# Nanobody variants against a tail terminator

How does a binder grip a helix that offers so little to hold? This site on a tail terminator protein is largely helical, with small alanines set among a tyrosine, a proline, a methionine and several polar or charged residues. A nanobody has to cover the nonpolar surface without cutting those polar groups off from water or another partner.

Target sequence: MATALRPLQTAIYAKLTASPALMSRVSGVYDEVPEPATFPYVSFGAFTEAPSDAHDRQGLEVLVTIHVWSKAPGFGEAYDVFGAVDAALDRVPLAVSGFTDVSISTAEHQAIKDPDPDVRHINAQYRVWLTRNT

Starting nanobody: EVQLVESGGGVVQPGGSLRLSCAASGFPFSTYAMYWYRQAAGIERELIASILRDGSTDYVDSVKGRFTISRDNSENTMYLQMNSLRAEDTGLYYCAAIDIDWPRSLHVKQYWGQGTLVTVSS

Backbone model:
Amino acid sequence: MATALRPLQTAIYAKLTASPALMSRVSGVYDEVPEPATFPYVSFGAFTEAPSDAHDRQGLEVLVTIHVWSKAPGFGEAYDVFGAVDAALDRVPLAVSGFTDVSISTAEHQAIKDPDPDVRHINAQYRVWLTRNT
Amino acid sequence: EVQLVESGGGVVQPGGSLRLSCAASGFPFSTYAMYWYRQAAGIERELIASILRDGSTDYVDSVKGRFTISRDNSENTMYLQMNSLRAEDTGLYYCAAIDIDWPRSLHVKQYWGQGTLVTVSS
């Protein structure tokens, strides 16, 4: 039974890096964050896949975590970066190899207190629904 | 070895047109996201157009409606058709490619061409 994790991350990465609005604001979008990282940037968090409550178990639900990192004073920069991420993803068509009926929407987002007081961190979660090809 | 080679730059009057090409070799072209960047003197490179594997495109607002990105996977070539050129379009134009073939890459790699110069002047 094929999972959506790899093809979904690939599709989201491609969509984010294809957005001039986002890419003009960030040093990059990262699966593995470089050391040292240049702020601001976007990184992937956890992808959690579960069967959907749909009929025949061909459906999947994935909760996708995306992180925004900023060192600007206040949350203005972080909010602007999140806005660009959200514009690229929320209810935007997404093609995922091996799946159909793909939809993605913003689930929630929140500011996270970081141990480094200069760091601004937004944890953004997206809900993705997909159907396996049969 | 990955190579990206831009061509088609030149001098053109305002309102004119140019077609840039980016010839690619050394990777499975059809599976990569492809990009055009522009760098004006004294300014950082900016992403101006992108084309994904599935053919979907995006553009920076200043070129929407004037520029068209396309790709020909049989020729391993990406294009940028630039119409209604303006003085502010003057700059060095780069193509770029991103390897998104997960999970073979632990880090996303960007590849760059050498650039082709476009000058719009009367």

Every structure and outcome here is computed by a prediction model, and none is measured in the lab. Numbering runs sequentially along each chain and follows no antibody scheme. Each design adds substitutions to the current lead, the best nanobody up to that point. Target residues are always marked as such; all others belong to the nanobody, whose binding loops are CDR1, CDR2 and CDR3.

Design 1. Suppose I98M is present in CDR3. Would the nanobody be a poorer binder? Result: No, it is predicted to be a better one, and becomes the current lead. Ile98 rests against target Tyr13, whereas Met98 only grazes target Thr17. Asp54 gains a contact with target Ala95, but Tyr35 loses its hydrogen bond to target Thr17 and Ile100 leaves target Thr10. Flexible methionine may let the loops settle differently, though these contacts do not clearly explain the gain.

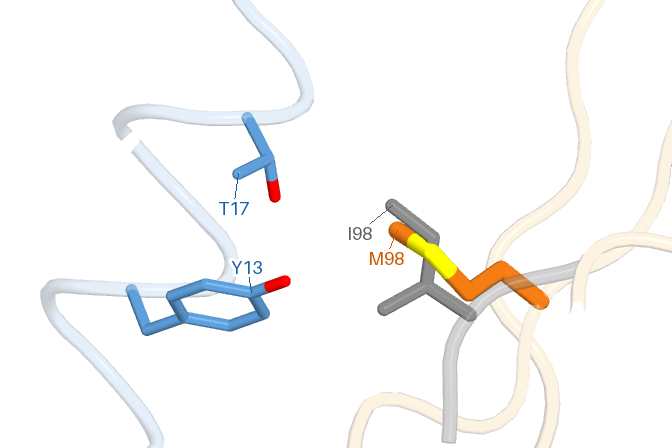
I98M with target Tyr13 and Thr17; close-ups show the old side chain in gray, the new one in orange and target residues in blue. The close-ups each come from a single predicted structure, whose polar contacts are dashed; only those that persist from model to model count as bonds in the text.

Design 2. Can D54I/M98H be regarded as beneficial for engaging the target? Result: No, it is predicted to be highly detrimental, and is dropped. In the current lead, Asp54 in CDR2 meets target Ala95 and Met98 brushes target Thr17. The variant cannot be placed reliably. Removing a charge or introducing a polar ring could each be responsible.

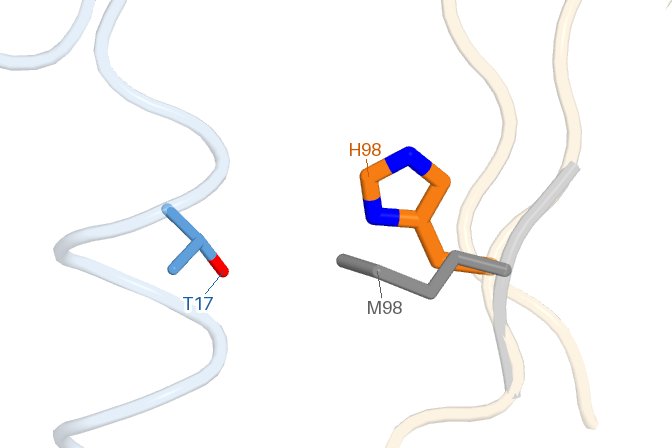
M98H with target Thr17, the variant overlaid on the earlier pose.

Design 3. Statement: R104P in CDR3 would impair recognition of the target. True? Result: Not true; predicted recognition improves, and this becomes the current lead. Arg104 has no stable partner, while Pro104 nestles against target Gln9, Tyr13 and Phe44. Neighboring Pro103 also picks up target Arg6. Proline's compact ring plausibly suits the aromatic patch, and its restricted backbone may steady the loop.

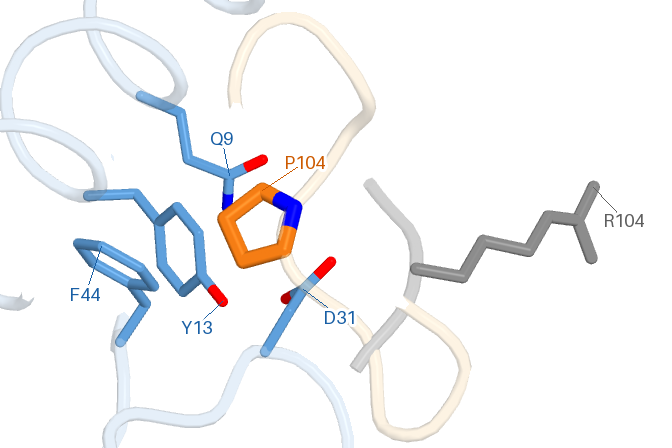
R104P with target Gln9, Tyr13, Asp31 and Phe44, the old binder overlaid on the new pose.

Design 4. Suppose CDR2 carries L52V/D54M. Would binding be poorer? Result: Yes, far poorer in the prediction, so the current lead stands. Leu52 covers target Ala14 and Ala18, and Asp54 touches target Ala95, but the variant has no dependable binding mode. Shorter valine may fail to reach the alanines, although its effect cannot be separated from that of Met54.

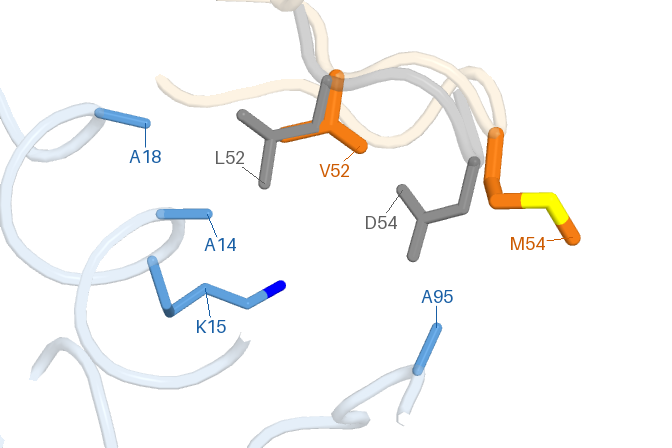
L52V/D54M with target Ala14, Lys15, Ala18 and Ala95, overlaid on the earlier pose.

Design 5. Can D58I/P103D be considered helpful for engagement? Result: No, it is modelled as very harmful, and is discarded. Asp58 in CDR2 lies against target Pro20, and Pro103 against target Arg6. On paper, isoleucine suits a proline and aspartate complements an arginine, yet the model finds no convincing complex. Pairing residues by chemistry alone overlooks geometry and loop shape.

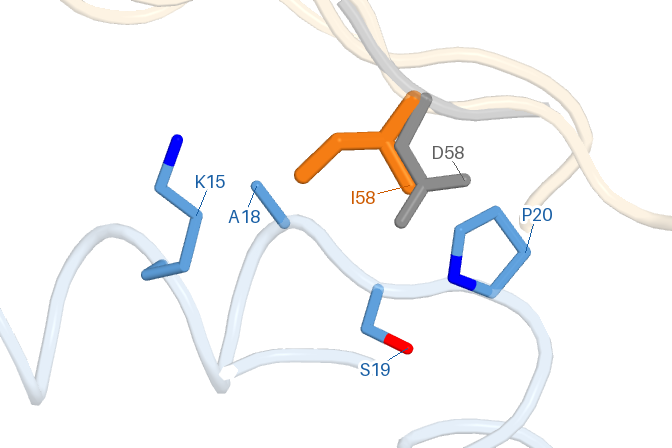
D58I with target Lys15, Ala18, Ser19 and Pro20, overlaid on the earlier pose.

Design 6. Statement: D101L in CDR3 would impair recognition. True? Result: Not true; computed recognition stays about steady, and the current lead is unchanged. Asp101 skims target Arg6 and Thr10, and Leu101 skims only the threonine. Pro103 loses target Arg6, and Pro104 loses target Gln9 and Phe44, without evident cost. Position 101 seems peripheral enough to accept either side chain.

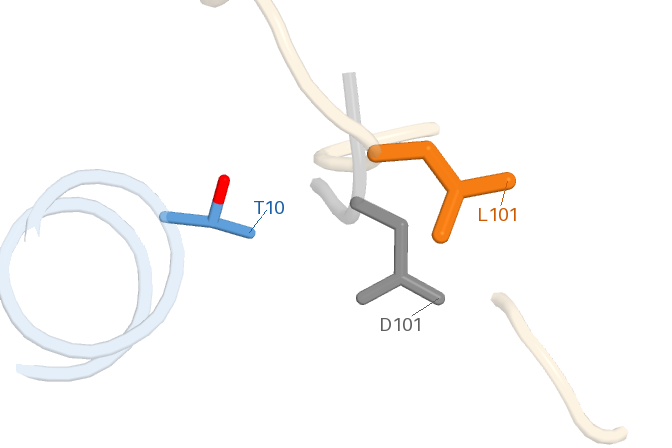
D101L with target Thr10.

Design 7. Suppose D58L/I100V is introduced. Would this make a poorer binder? Result: Yes, a much poorer one is predicted, and neither substitution stays. Beforehand, Asp58 contacts target Pro20, while Ile100 in CDR3 spans target Tyr13 and Ala14. Afterward, the nanobody's placement is uncertain. The pair removes a charge and trims a nonpolar side chain, and this design cannot apportion the damage.

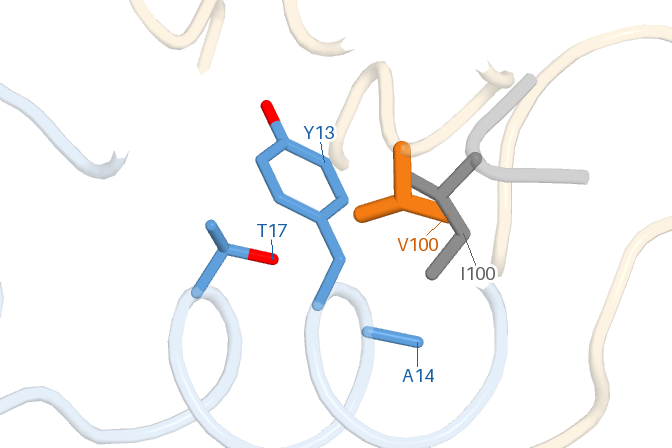
I100V with target Tyr13, Ala14 and Thr17.

Design 8. Can D58N/D101Y be counted as beneficial? Result: No, it is predicted to be strongly detrimental, and is set aside. Asp58 sits on target Pro20 and Asp101 lightly touches target Arg6 and Thr10, but the variant gives no trustworthy contacts to compare. Since position 101 accepts leucine, suspicion falls on Asn58, though bulky tyrosine could also interfere.

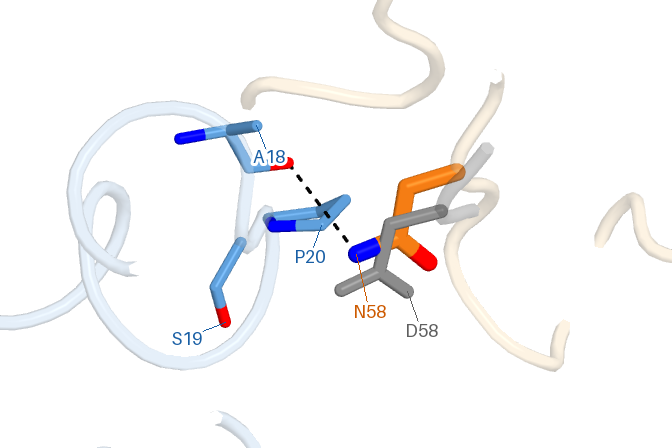
D58N with target Ala18, Ser19 and Pro20.

Design 9. Statement: W102V/V108P in CDR3 would impair recognition. True? Result: Not true; modelled recognition improves, making this the current lead. Val108 only grazes target Tyr13, whereas Pro108 packs against it. Trp102 has just a glancing contact with target Thr10, and Val102 has no lasting one. Ile100 gives up target Tyr13, and Pro103 gives up target Arg6. A second proline against the tyrosine is an appealing explanation, but neither substitution is tested alone.

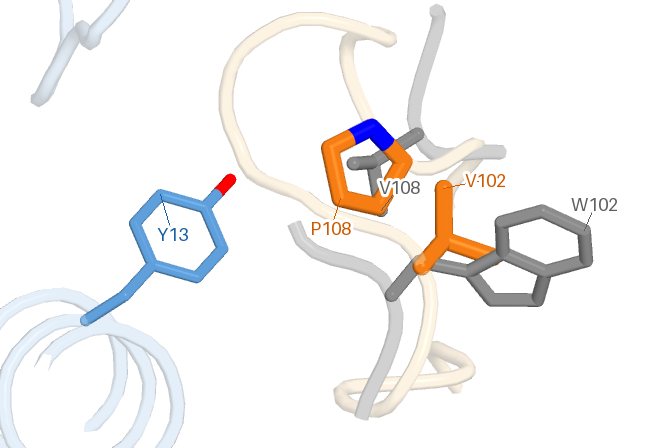
W102V/V108P with target Tyr13.

Design 10. Suppose D58N is present by itself. Would binding be poorer? Result: Yes, predicted binding is far poorer, so Asp58 stays. Aspartate rests against target Pro20, and with asparagine the model cannot settle on a complex. The two are nearly the same size, which suggests that the negative charge or hydrogen bonding pattern matters. The proline contact alone does not explain this sensitivity.

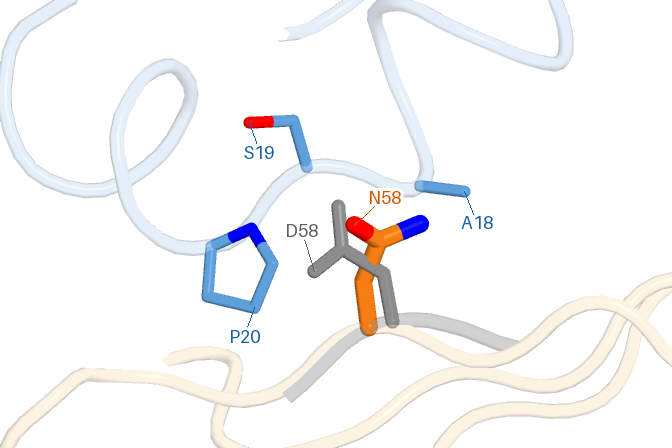
D58N beside target Ala18, Ser19 and Pro20.

Design 11. Can L52H/D58I be regarded as good for engagement? Result: No, the computed effect is severely detrimental, and the current lead remains. Leu52 lies across target Ala14, Lys15 and Ala18, with Asp58 on target Pro20; the variant has no credible docked arrangement. Losing Asp58 may be enough to account for this, so histidine's own effect is unknown.

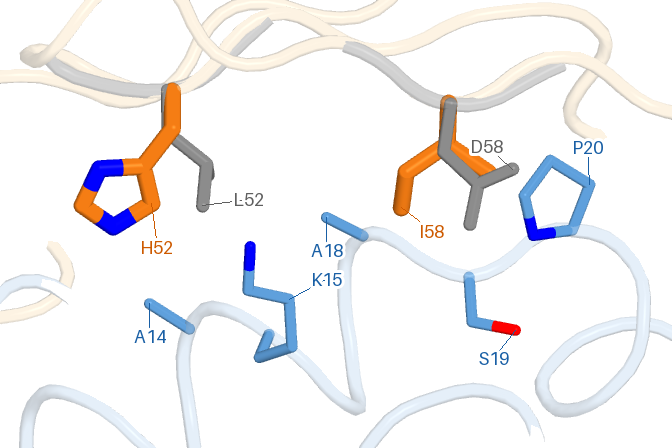
L52H/D58I with target Ala14, Lys15, Ala18, Ser19 and Pro20, overlaid on the earlier pose.

Design 12. Statement: L52E would impair recognition. True? Result: True; predicted recognition is greatly impaired, and Leu52 is retained. Glutamate might seem a natural partner for target Lys15, but no reliable complex emerges. Leucine also covers target Ala14 and Ala18, and a carboxylate over those methyl groups would probably shed water with little in return.

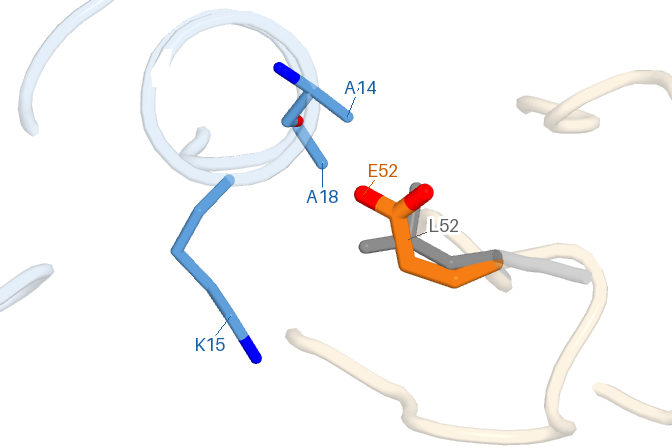
L52E with target Ala14, Lys15 and Ala18, overlaid on the earlier pose.

Design 13. Suppose CDR3 carries I100E/D101L. Would the nanobody be a poorer binder? Result: No, it is expected to be a better one, and becomes the current lead. Glu100 keeps isoleucine's contact with target Ala14. Leu101 brushes target Thr10, as aspartate does, and also target Ser97. Pro103 regains target Arg6 and Pro104 trades target Phe44 for target Asp31, while Ser105 loses that aspartate and Leu52 loses target Ala14. Moving the negative charge by one position may suit the loop. D101L alone is neutral in an earlier background, so the gain could come from Glu100 or from the combination.

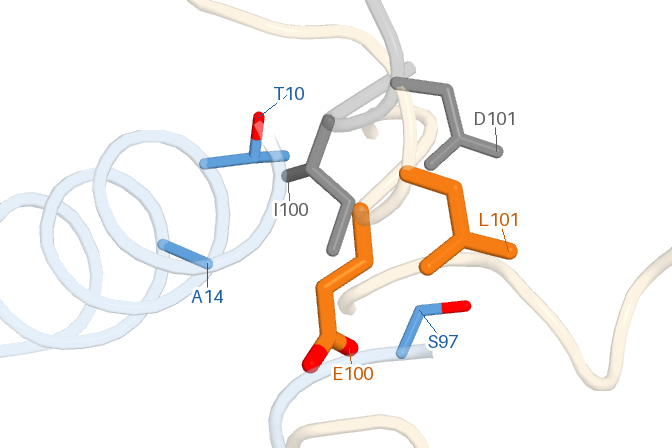
I100E/D101L with target Thr10, Ala14 and Ser97.

Design 14. Can P103T in CDR3 be considered beneficial? Result: No, it is predicted to be very detrimental, and is not kept. Pro103 leans on target Arg6, whereas Thr103 finds no consistent partner. The nanobody shifts, and Pro104 loses target Gln9 and Tyr13. Proline at 103 probably shapes the backbone that presents its neighbor to the target.

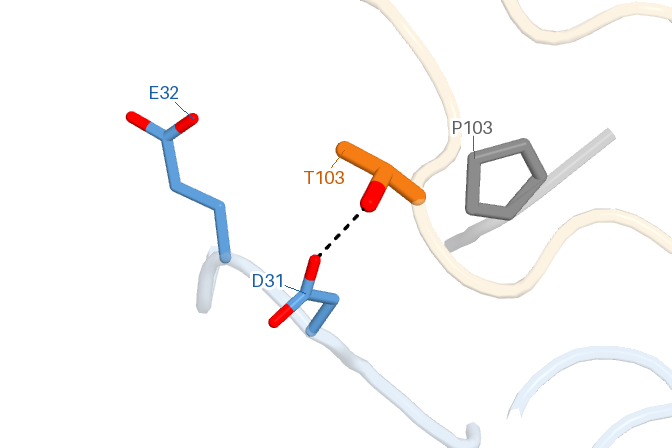
P103T with target Asp31 and Glu32, the old binder overlaid on the new pose.

Design 15. Statement: L52I/Y59W in CDR2 would impair recognition. True? Result: True; modelled recognition declines, and the pair is dropped. Leu52 reaches target Lys15 and Ala18, but Ile52 keeps only the lysine. Position 59 skims target Pro20 with either ring. Isoleucine's branching close to the backbone may fit the helix less well, though tryptophan could share the blame.

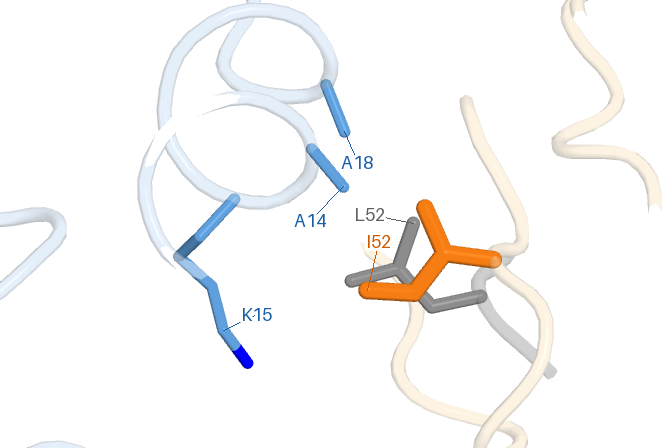
L52I with target Ala14, Lys15 and Ala18.

Design 16. Suppose P104N is present in CDR3. Would binding be poorer? Result: Yes, it is predicted to be poorer, so Pro104 stays. Proline contacts target Gln9, Tyr13 and Asp31, while asparagine retains only the tyrosine. Like the original arginine, asparagine is polar and leaves the backbone freer, which may be why both fall short.

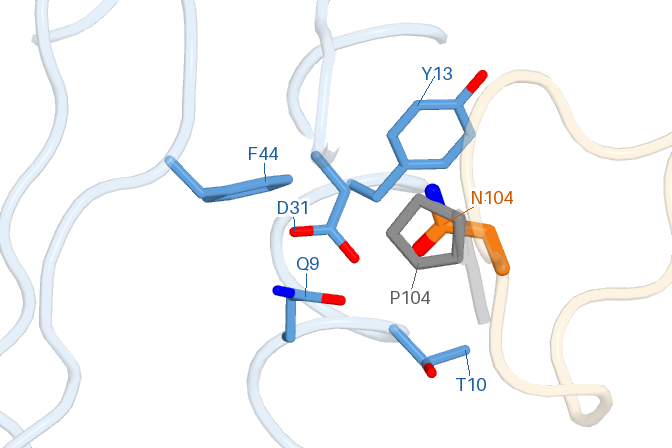
P104N with target Gln9, Thr10, Tyr13, Asp31 and Phe44.

Design 17. Can P108W in CDR3 be regarded as helpful? Result: No, it is detrimental to computed binding, and Pro108 is kept. Both residues press against target Tyr13, and Ser105 even regains target Asp31, so the contacts leave the decline unexplained. Proline's small size or rigidity may count for more than extra aromatic surface.

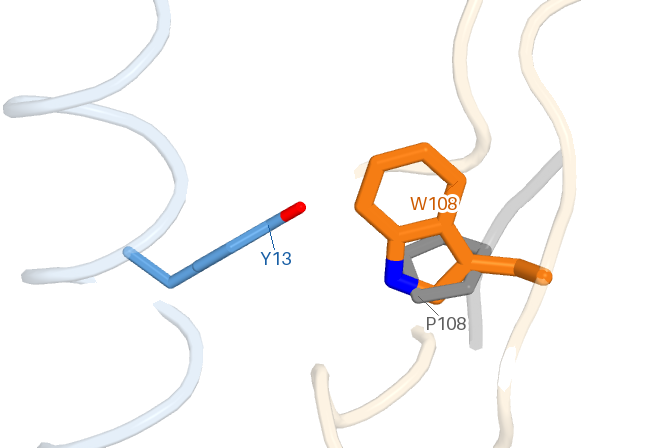
P108W with target Tyr13.

Design 18. Statement: Y59R in CDR2 would impair recognition. True? Result: Not true; predicted recognition is about the same, and the current lead stands. Tyrosine and arginine each only graze target Pro20, suggesting an edge position where a charge can remain in water.

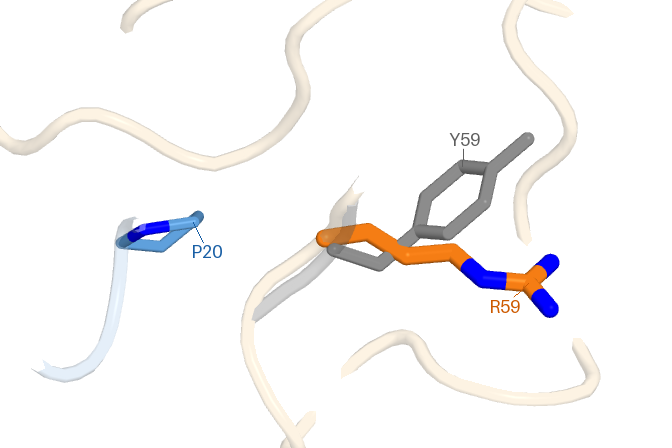
Y59R with target Pro20.

The best design overall is design 13, which carries I98M/I100E/D101L/W102V/R104P/V108P. It is predicted to bind far better than the starting nanobody, and its interface is modelled with confidence.

Final nanobody: EVQLVESGGGVVQPGGSLRLSCAASGFPFSTYAMYWYRQAAGIERELIASILRDGSTDYVDSVKGRFTISRDNSENTMYLQMNSLRAEDTGLYYCAAMDELVPPSLHPKQYWGQGTLVTVSS

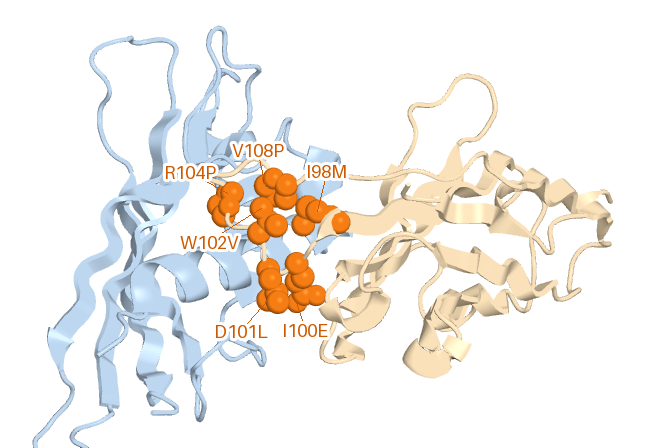
The final complex, with the target in pale blue, the nanobody in pale orange and side chains that differ from the start as orange spheres.

## What this target wants from a binder

The predictions favor compact, rigid CDR3 residues around target Tyr13. Pro104 and Pro108 both meet that tyrosine, joined in the final model by the more flexible Met98, while Pro103 rests on target Arg6. Predicted binding suffers with threonine at 103, asparagine at 104 or tryptophan at 108. Glu100, against target Ala14, is favored together with Leu101.

In CDR2, the predictions favor nonpolar Leu52 over target Lys15 and Ala18, and negatively charged Asp58 beside target Pro20. Every design that replaces either fares worse, and L52E and D58N are each very damaging alone. Asp54 meets target Ala95 and is sensible to keep, although it is only ever replaced in pairs.

Several supporting contacts go untested. Ser50 hydrogen bonds to the backbone of target Ala18, and Ser56 to target Lys15. Tyr35 in CDR1 and the framework residues Leu47 and Val60 together cover target Ala18, Pro20 and Met23.

The model leaves more freedom at lightly engaged positions such as 59 and 101. At the center of the interface, it argues against putting a charge over the alanines, loosening the proline-rich loop, or assuming that a similar-looking side chain will do the same job.